# Designing a minibinder against RecX

How can a small helical protein grip a surface crowded with charges of both signs? That was the problem posed by this site on RecX, a regulatory protein from Candidatus Competibacteraceae. Glutamates, an aspartate and arginines surrounded scattered hydrophobic side chains, so a binder had to cover greasy patches while accommodating polar neighbors.

Target sequence, possibly a single domain of the protein: MNWTRTFESVAAADPAAVRAKAMELLARREHSRLELRQKLLQRGYPPAQIDPALDQLIEERLLDEGRYAELYACGRADKGYGPLRIARELRERGVPEDQVAATLATLEDDWPVKLRELHRKRFKSHVPADAASRIQQTRVLRQHGFTLDQIKHLFETV

Starting binder, 74 residues: DDDDEEDDAELARLRRRYGSREADRARRLFERYIRSSPRRFMDFQDALGRELGDLRAYSDFRRFFLRLYIRLQR

Predicted structure:
């Protein structure tokens, strides 16, 4: 007797089990659609049952990529990461490009403060005294995902 | 029993982080929307979002009460 066929048949016939597992995962933390889909696939649920369940959870706002993206971005910005890095990280997590842009726009006024805080932590707010120091500071701040324009503005106002 | 102790501890952590006023409002909304007048969890979410302005507080309380809601459905 093929136990694998029996299990697949039962799993395919129980869409309520997919929803129940998805809700348990969402209660533990926020997810992107892509991340939650991958977890459900790993548990053996078929795509034909996963995708409609995720669509319904989005309709109910139990799964919300805007909420996920904003919380992710705020947490990363608090750790000193800039918009370029956060945008890349959100894309890797499957967040649609229009949502990435909307998320970063909510932080538009915060970037100068976040960059100044990073500069204070890494360089004690010391203005670069020469070209070598300016290059060194710029490289570190760029690695954190701040734009050259943002860094230039920081050095003009420090 | 064990779940109740874990729930109490988690709610206490949220109360310390966001304040008792926020925690009490979230609890009262959950009781109003779910326990006293069983509605969809989405209706509680909408009310909670109107009452809590801070996104982190909204998400943390929402998820705590989602876990309670899931257990009530069993």
């Amino acid at each position: 007797m093929n136990w694998t066929r029996t299990f697949e048949s039962v799993a395919a016939a129980d869409p309520a089990a997919v929803r129940a597992k998805a809700m348990e995962l969402l209660a533990r933390r926020e997810h992107s659609r892509l991340e939650l889909r991958q977890k459900l696939l790993q548990r053996g649920y078929p795509p034909a049952q996963i995708d409609p369940a995720l669509d319904q959870l989005i309709e109910e706002r139990l799964l919300d990529e805007g909420r996920y993206a904003e919380l992710y971005a705020c947490g990363r910005a608090d750790k000193g990461y800039g918009p370029l890095r956060i945008a890349r990280e959100l894309r890797e997590r499957g967040v649609p490009e229009d949502q990435v842009a909307a998320t970063l726009a909510t932080l538009e006024d915060d970037w100068p403060v976040k960059l100044r805080e990073l500069h204070r932590k890494r360089f004690k707010s010391h203005v670069p005294a020469d070209a070598a120091s300016r290059i060194q500071q710029t490289r570190v701040l760029r690695q954190h995902g701040f734009t050259l324009d943002q860094i230039k503005h920081l050095f003009e106002t420090v | 029993d064990d779940d109740d102790e874990e729930d109490d501890a988690e709610l206490a952590r949220l109360r310390r982080r966001y304040g008792s006023r926020e925690a009490d409002r979230a609890r009262r909304l959950f009781e109003r929307y779910i326990r006293s007048s069983p509605r969809r969890f989405m209706d509680f979410q909408d009310a909670l979002g109107r009452e809590l302005g801070d996104l982190r507080a909204y998400s943390d309380f929402r998820r705590f009460f989602l876990r309670l809601y899931i257990r009530l459905q069993r």

All structures and effects here came from a prediction model, and real binding may differ. Every mutation was in the binder, and each mutant was compared with the parent, meaning the best design up to that point. The starting binder met the target mainly through helices 3 and 4.

## The contact helices and the target's loops

R63W was expected to hurt badly. The binder's Arg63, in helix 4, had lain along target residues Ala27 to Glu30 and hydrogen-bonded to the backbone of Arg28. With tryptophan, no reliable binding pose emerged. A rigid indole probably could not replace a flexible chain with a hydrogen-bonding tip.

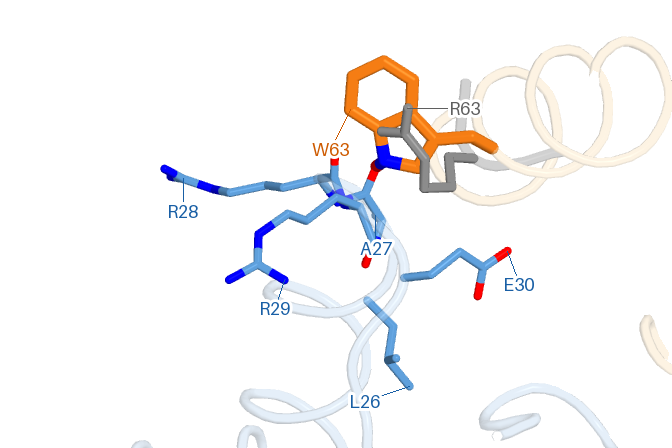
R63W beside target residues Leu26 to Glu30, with the old side chain gray, the new one orange and the target's residues blue. These views use one predicted model apiece and draw its polar contacts as dashes; only those that persist from model to model count as bonds in the text.

Q45L, in helix 3, was expected to hurt too. Glutamine had hydrogen-bonded to the backbone of target Glu60, whereas leucine, which has no polar group, only grazed target Leu62. The pose shifted, with the binder's Met42 moving from Arg61 to Leu62 and its Phe41 losing Leu62. That hydrogen bond may have held the helix in register.

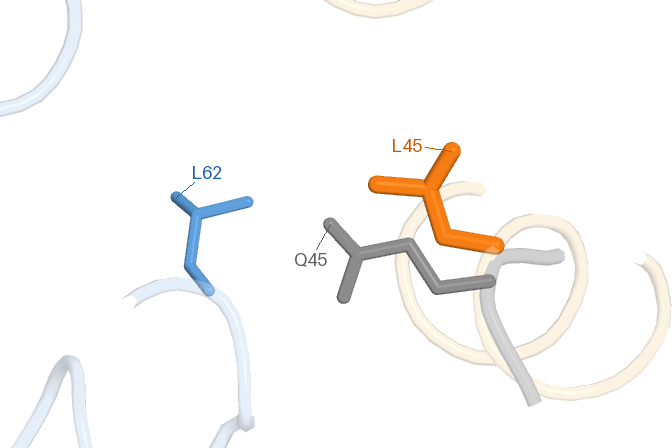
Q45L near target Leu62, with the old binder superimposed on the new pose.

## The scaffold

A9E was expected to help, and this mutant became the parent. Neither alanine nor glutamate at this helix 1 position touched the target consistently, and the binder's Arg56 even lost a hydrogen bond to the backbone of target Cys74. The contacts did not explain the gain.

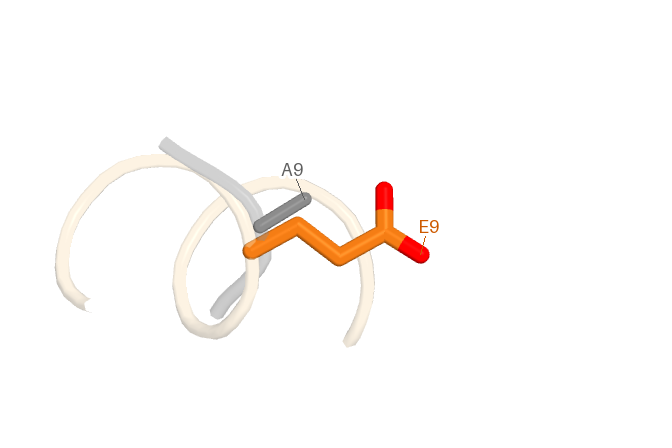
A9E, with no target residue near enough to draw.

Together, R27E, Y33F, L68I and Q73L were also expected to help, and all were carried forward into a new parent. None of these positions in helices 2 and 4 made lasting target contact, before or after. Elsewhere, the binder's Ile70 gained packing against target Glu24, while its Leu66 lost Leu26. An indirect effect on the fold was plausible, but no single mutation could be credited.

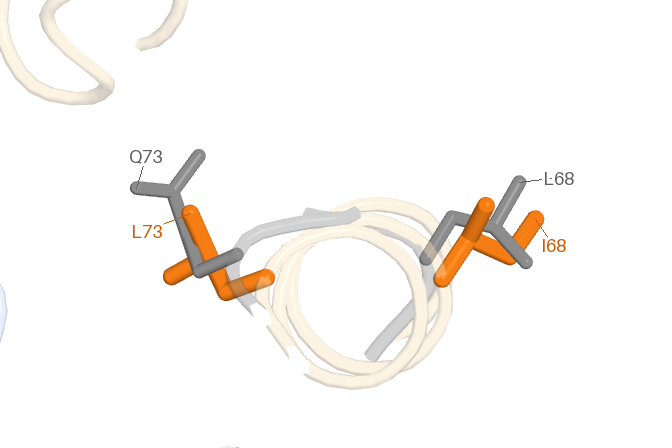
Q73L and L68I, with no target residue close enough to show.

## Across helices 3 and 4

With M42Y, the model expected binding to suffer greatly. Tyrosine rested against target Glu60 and Arg61 just as methionine had, and the binder's Arg63 added a hydrogen bond to the backbone of Ala27. These contacts left the loss unexplained, though a stiff ring might have fitted less comfortably than a pliable chain.

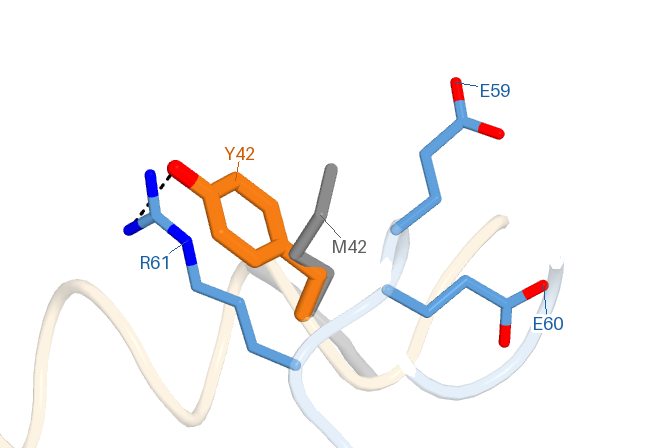
M42Y beside target Glu59, Glu60 and Arg61.

The combination of L55V, S59P, R62Q and R63F was expected to do severe harm. In the parent, Leu55 had covered target Arg67, Glu70 and Leu71, while Ser59 hydrogen-bonded to target Glu30 and Arg62 formed a salt bridge with it. The mutant could not be placed with confidence. Losing those polar partners, removing Arg63 and putting proline in a helix could each have contributed.

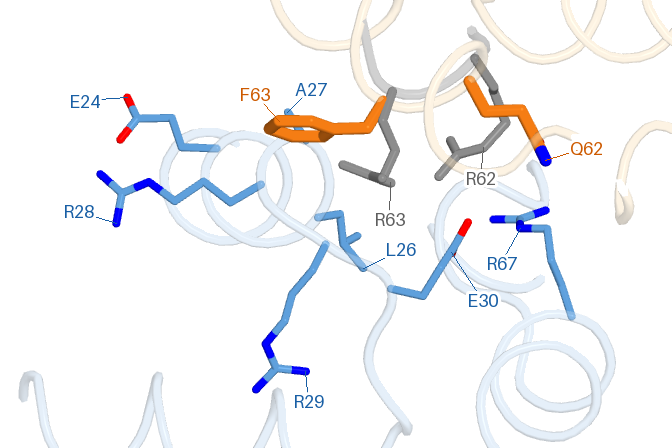
R63F and R62Q overlaid on the parent's pose, near target Arg28, Glu30 and Arg67.

R62M alone was expected to hurt. The binder's arginine had paired with target Glu30 while lying against the like-charged target Arg67. Methionine removed that possible repulsion but only brushed Glu30, Leu62 and Arg67. The binder's Arg56 also lost its salt bridge to target Asp78, and new backbone hydrogen bonds from Arg56 and Arg63 did not compensate. The attraction to Glu30 seemed worth the awkward neighbor.

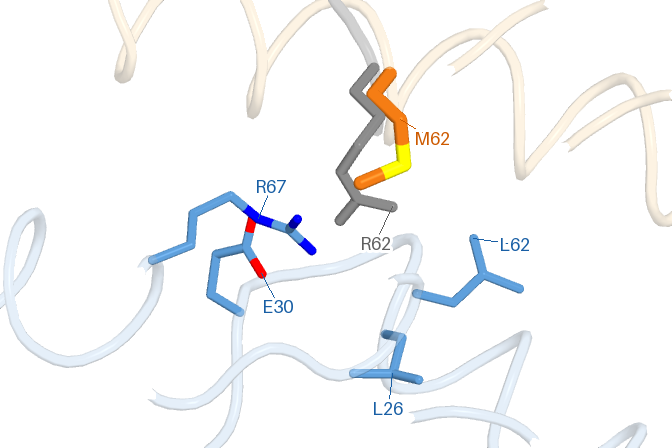
R62M among target Leu26, Glu30, Leu62 and Arg67.

A large loss was expected from Q45Y, D46Q, R56K and L66V, which left no dependable pose. The binder's Asp46 had paired with target Arg61, and its Leu66 had nestled against Ala27 and Leu62. Glutamine lacked aspartate's charge and valine lacked leucine's reach, while the side chains that had bonded to Glu60 and Asp78 changed too. The blame could not be divided.

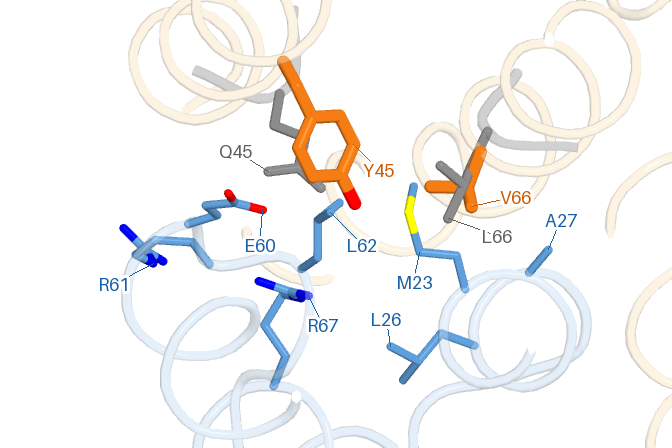
Q45Y and L66V near target Ala27, Glu60, Arg61 and Leu62.

M42H, R67L, I70V and R74E were expected to hurt heavily. His42 kept target Glu60 but lost Arg61, and the shorter Val70 kept Met23 but lost Glu24. Reversing the charge at binder position 74 removed its salt bridge with Glu24. The binder's new Leu67 settled onto target Ala27, which arginine had only skimmed, and Leu66 regained Leu26, but this extra packing apparently fell short.

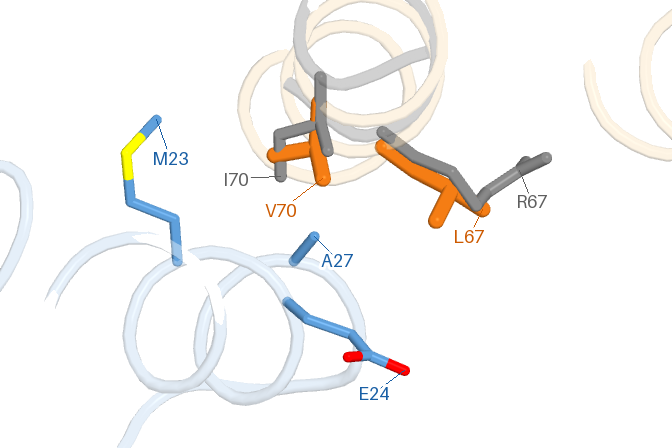
I70V and R67L beside target Met23, Glu24 and Ala27.

For M42K, Q45I, L55Y and L66I, the expectation was a steep drop. No convincing pose formed. Isoleucine could not reproduce Gln45's hydrogen bond, and lysine brought positive charge toward target Arg61. The replacements for both leucines also changed the shapes offered to target Leu71 and Leu62.

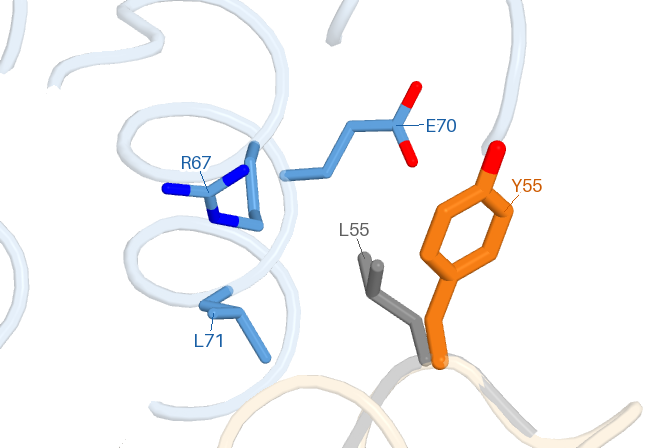
L55Y superimposed on the parent's pose, beside target Arg67, Glu70 and Leu71.

Q45E, L66A, R67S and I70P were likewise expected to be very damaging, and the binder's placement became uncertain. Alanine removed most of the side chain that had covered target Ala27 and Leu62. Proline, which lacks a backbone NH, may have distorted helix 4 where it met target Met23.

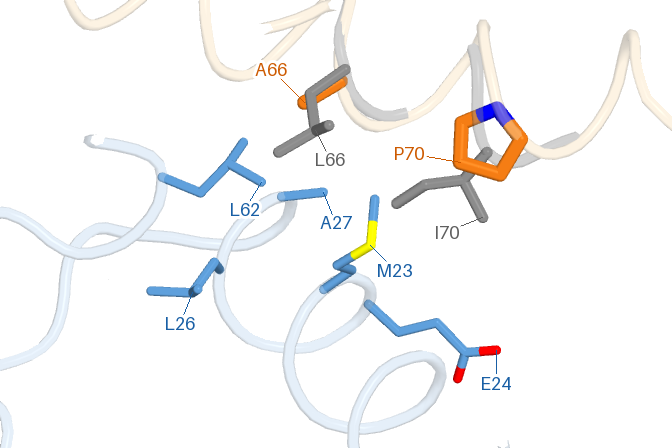
L66A and I70P overlaid on the parent's pose, near target Met23, Glu24, Ala27 and Leu62.

Combining F41V, L55D, R56M and R62K was expected to hurt severely. The model found no pose it could trust. Valine shrank the group that had touched target Leu62, aspartate put negative charge near Glu70, and methionine could not pair with Asp78. Lysine preserved the charge at binder position 62, but its own effect could not be separated.

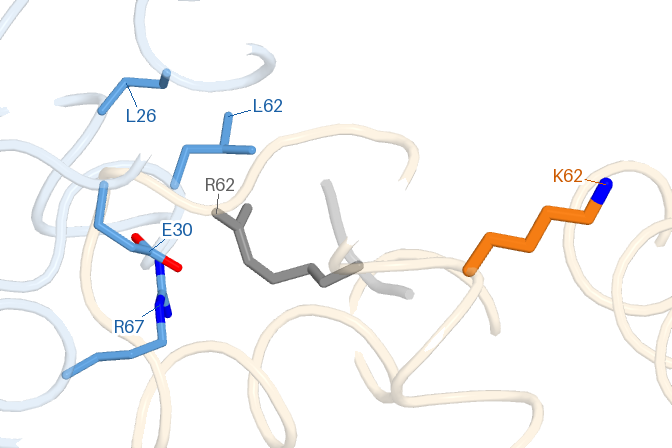
R62K laid onto the parent's pose, among target Leu26, Glu30, Leu62 and Arg67.

By itself, Q45E was expected to hurt greatly, leaving no reliable pose. Glutamate is nearly the same shape as glutamine, but it swaps a hydrogen-bond donor for a negative charge. It probably could not bond to the backbone carbonyl of target Glu60, and may have been repelled by nearby acids. Together with Q45L, this suggested that the amide itself mattered.

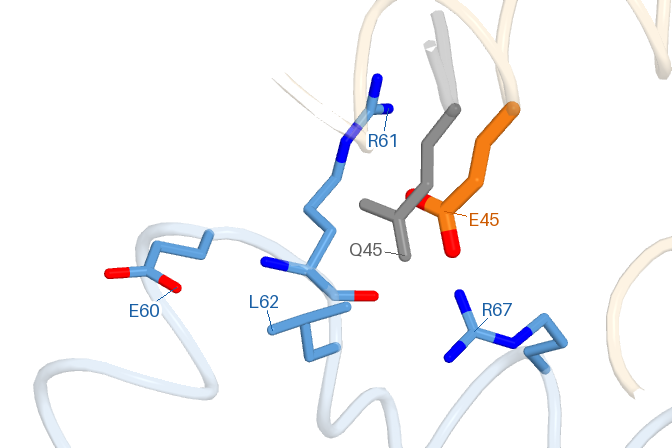
Q45E near target Glu60, Arg61, Leu62 and Arg67.

Major harm was expected from F41Y, L55Q, L66Y and I70Q. The mutant had no well-defined placement. Each mutation added a polar group to a hydrophobic side chain that had rested on the target, around Leu62, Leu71, Ala27 or Met23. Burying such groups without partners would be costly, and tyrosine at position 66 also needed more room.

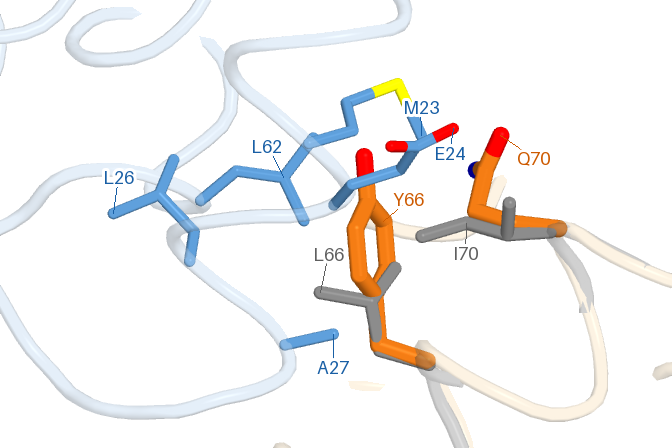
L66Y and I70Q superimposed on the parent's pose, near target Met23, Ala27 and Leu62.

Q45L, Y58N, R62F and R63L were expected to weaken binding sharply. Leu45 leaned on target Arg61, Phe62 on Leu62 and Arg67, and Leu63 on Ala27 and Arg29. However, the original bonds to Glu60, Glu30 and Arg28 were gone, and Asn58 lost tyrosine's contact with target Arg67. Hydrophobic packing seemed a poor substitute for these polar interactions.

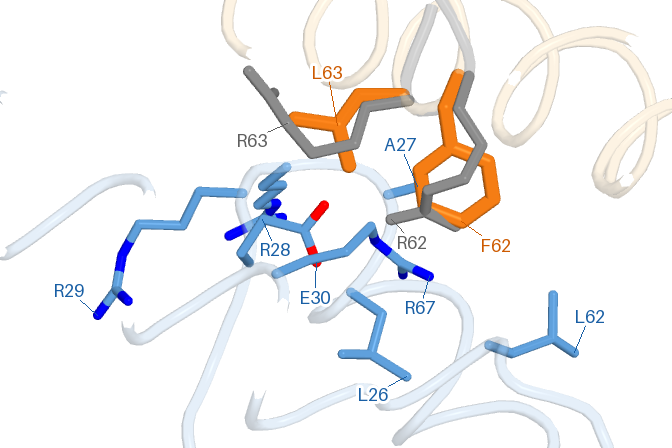
R63L and R62F beside target Ala27, Arg29, Glu30, Leu62 and Arg67.

## Helix 4 and the distant helix 1

R13E, R15E, L55P and L66R were expected to hurt a great deal, and no credible pose remained. The helix 1 arginines had made no steady target contact. Likelier culprits were proline in helix 4 and a charged arginine against the nonpolar target Ala27 and Leu62, though neither was tested alone.

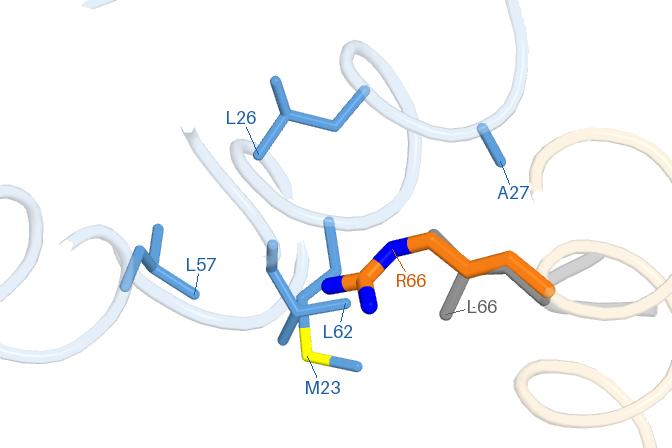
L66R overlaid on the parent's pose, near target Met23, Leu26, Ala27 and Leu62.

The single mutation S59R was expected to be very harmful. Serine had hydrogen-bonded to target Glu30, but arginine lay against Leu71 instead of forming a salt bridge. The binder's Leu55 gained target Cys74, while Gln45 lost Glu60, Arg63 lost Arg29 and Leu66 lost Leu62. The long side chain probably crowded a space suited to a small one.

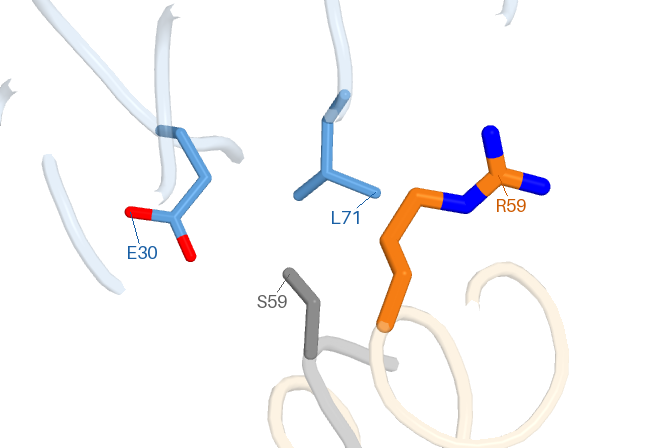
S59R beside target Glu30 and Leu71.

F41P, L55I, R56A and S59Y were expected to hurt markedly. The mutant could not be docked reliably. Tyrosine again put bulk at position 59, alanine removed the partner for target Asp78, and proline replaced the ring that had touched Leu62. Any harm from the milder L55I was impossible to isolate.

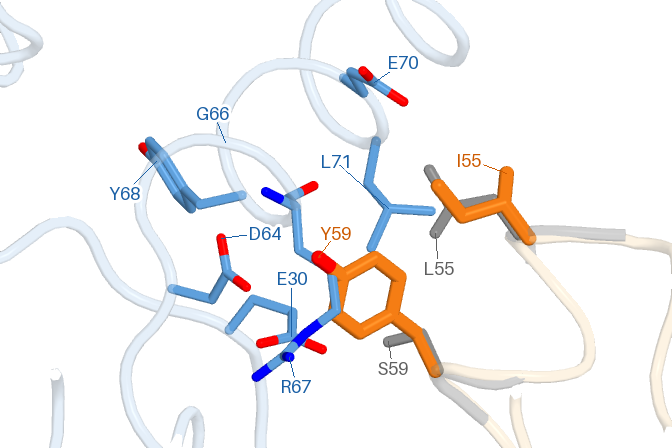
S59Y and L55I laid onto the parent's pose, near target Glu30, Arg67, Glu70 and Leu71.

D8E was expected to make essentially no difference, and the parent was kept. Both residues were acidic, and neither contacted the target steadily from helix 1.

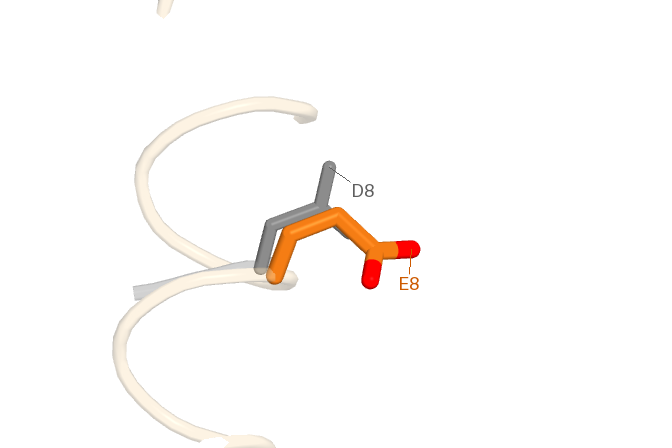
D8E, with no target residue within drawing range.

## The whole interface

The best design carried A9E, R27E, Y33F, L68I and Q73L. It was expected to bind better than the start and had a confidently predicted interface, although none of its mutations made steady target contact.

Final sequence: DDDDEEDDEELARLRRRYGSREADRAERLFERFIRSSPRRFMDFQDALGRELGDLRAYSDFRRFFLRIYIRLLR

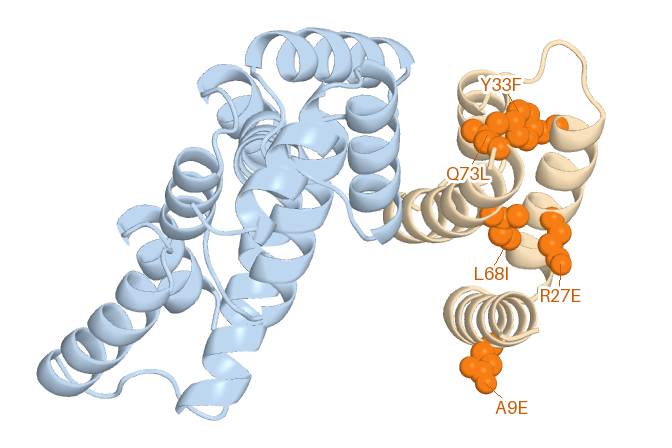
The final complex, with the target pale blue, the binder pale orange and side chains that differ from the start as orange spheres.

The predictions favored precise polar partners for this target. Single mutations supported keeping the binder's Gln45 for the Glu60 backbone, a small Ser59 and a positive Arg62 for Glu30, Arg63 for the Arg28 backbone, and a flexible Met42 against Glu60 and Arg61.

Evidence for the rest came from contacts and combined mutations, so it was less certain. The binder's Asp46, Arg56 and Arg74 supplied opposite charges for target Arg61, Asp78 and Glu24. Its Phe41, Leu55, Tyr58, Leu66 and Ile70 provided packing across target Leu62, Leu71, Arg67, Ala27 and Met23.

The predictions argued against trading polar bonds for hydrophobic bulk, putting an acid at binder position 45, enlarging position 59 or placing large rings at 42 and 63. More tentatively, they disfavored prolines in the contact helices and polar groups at the packing positions. They favored preserving the contact face and exploring the scaffold around it.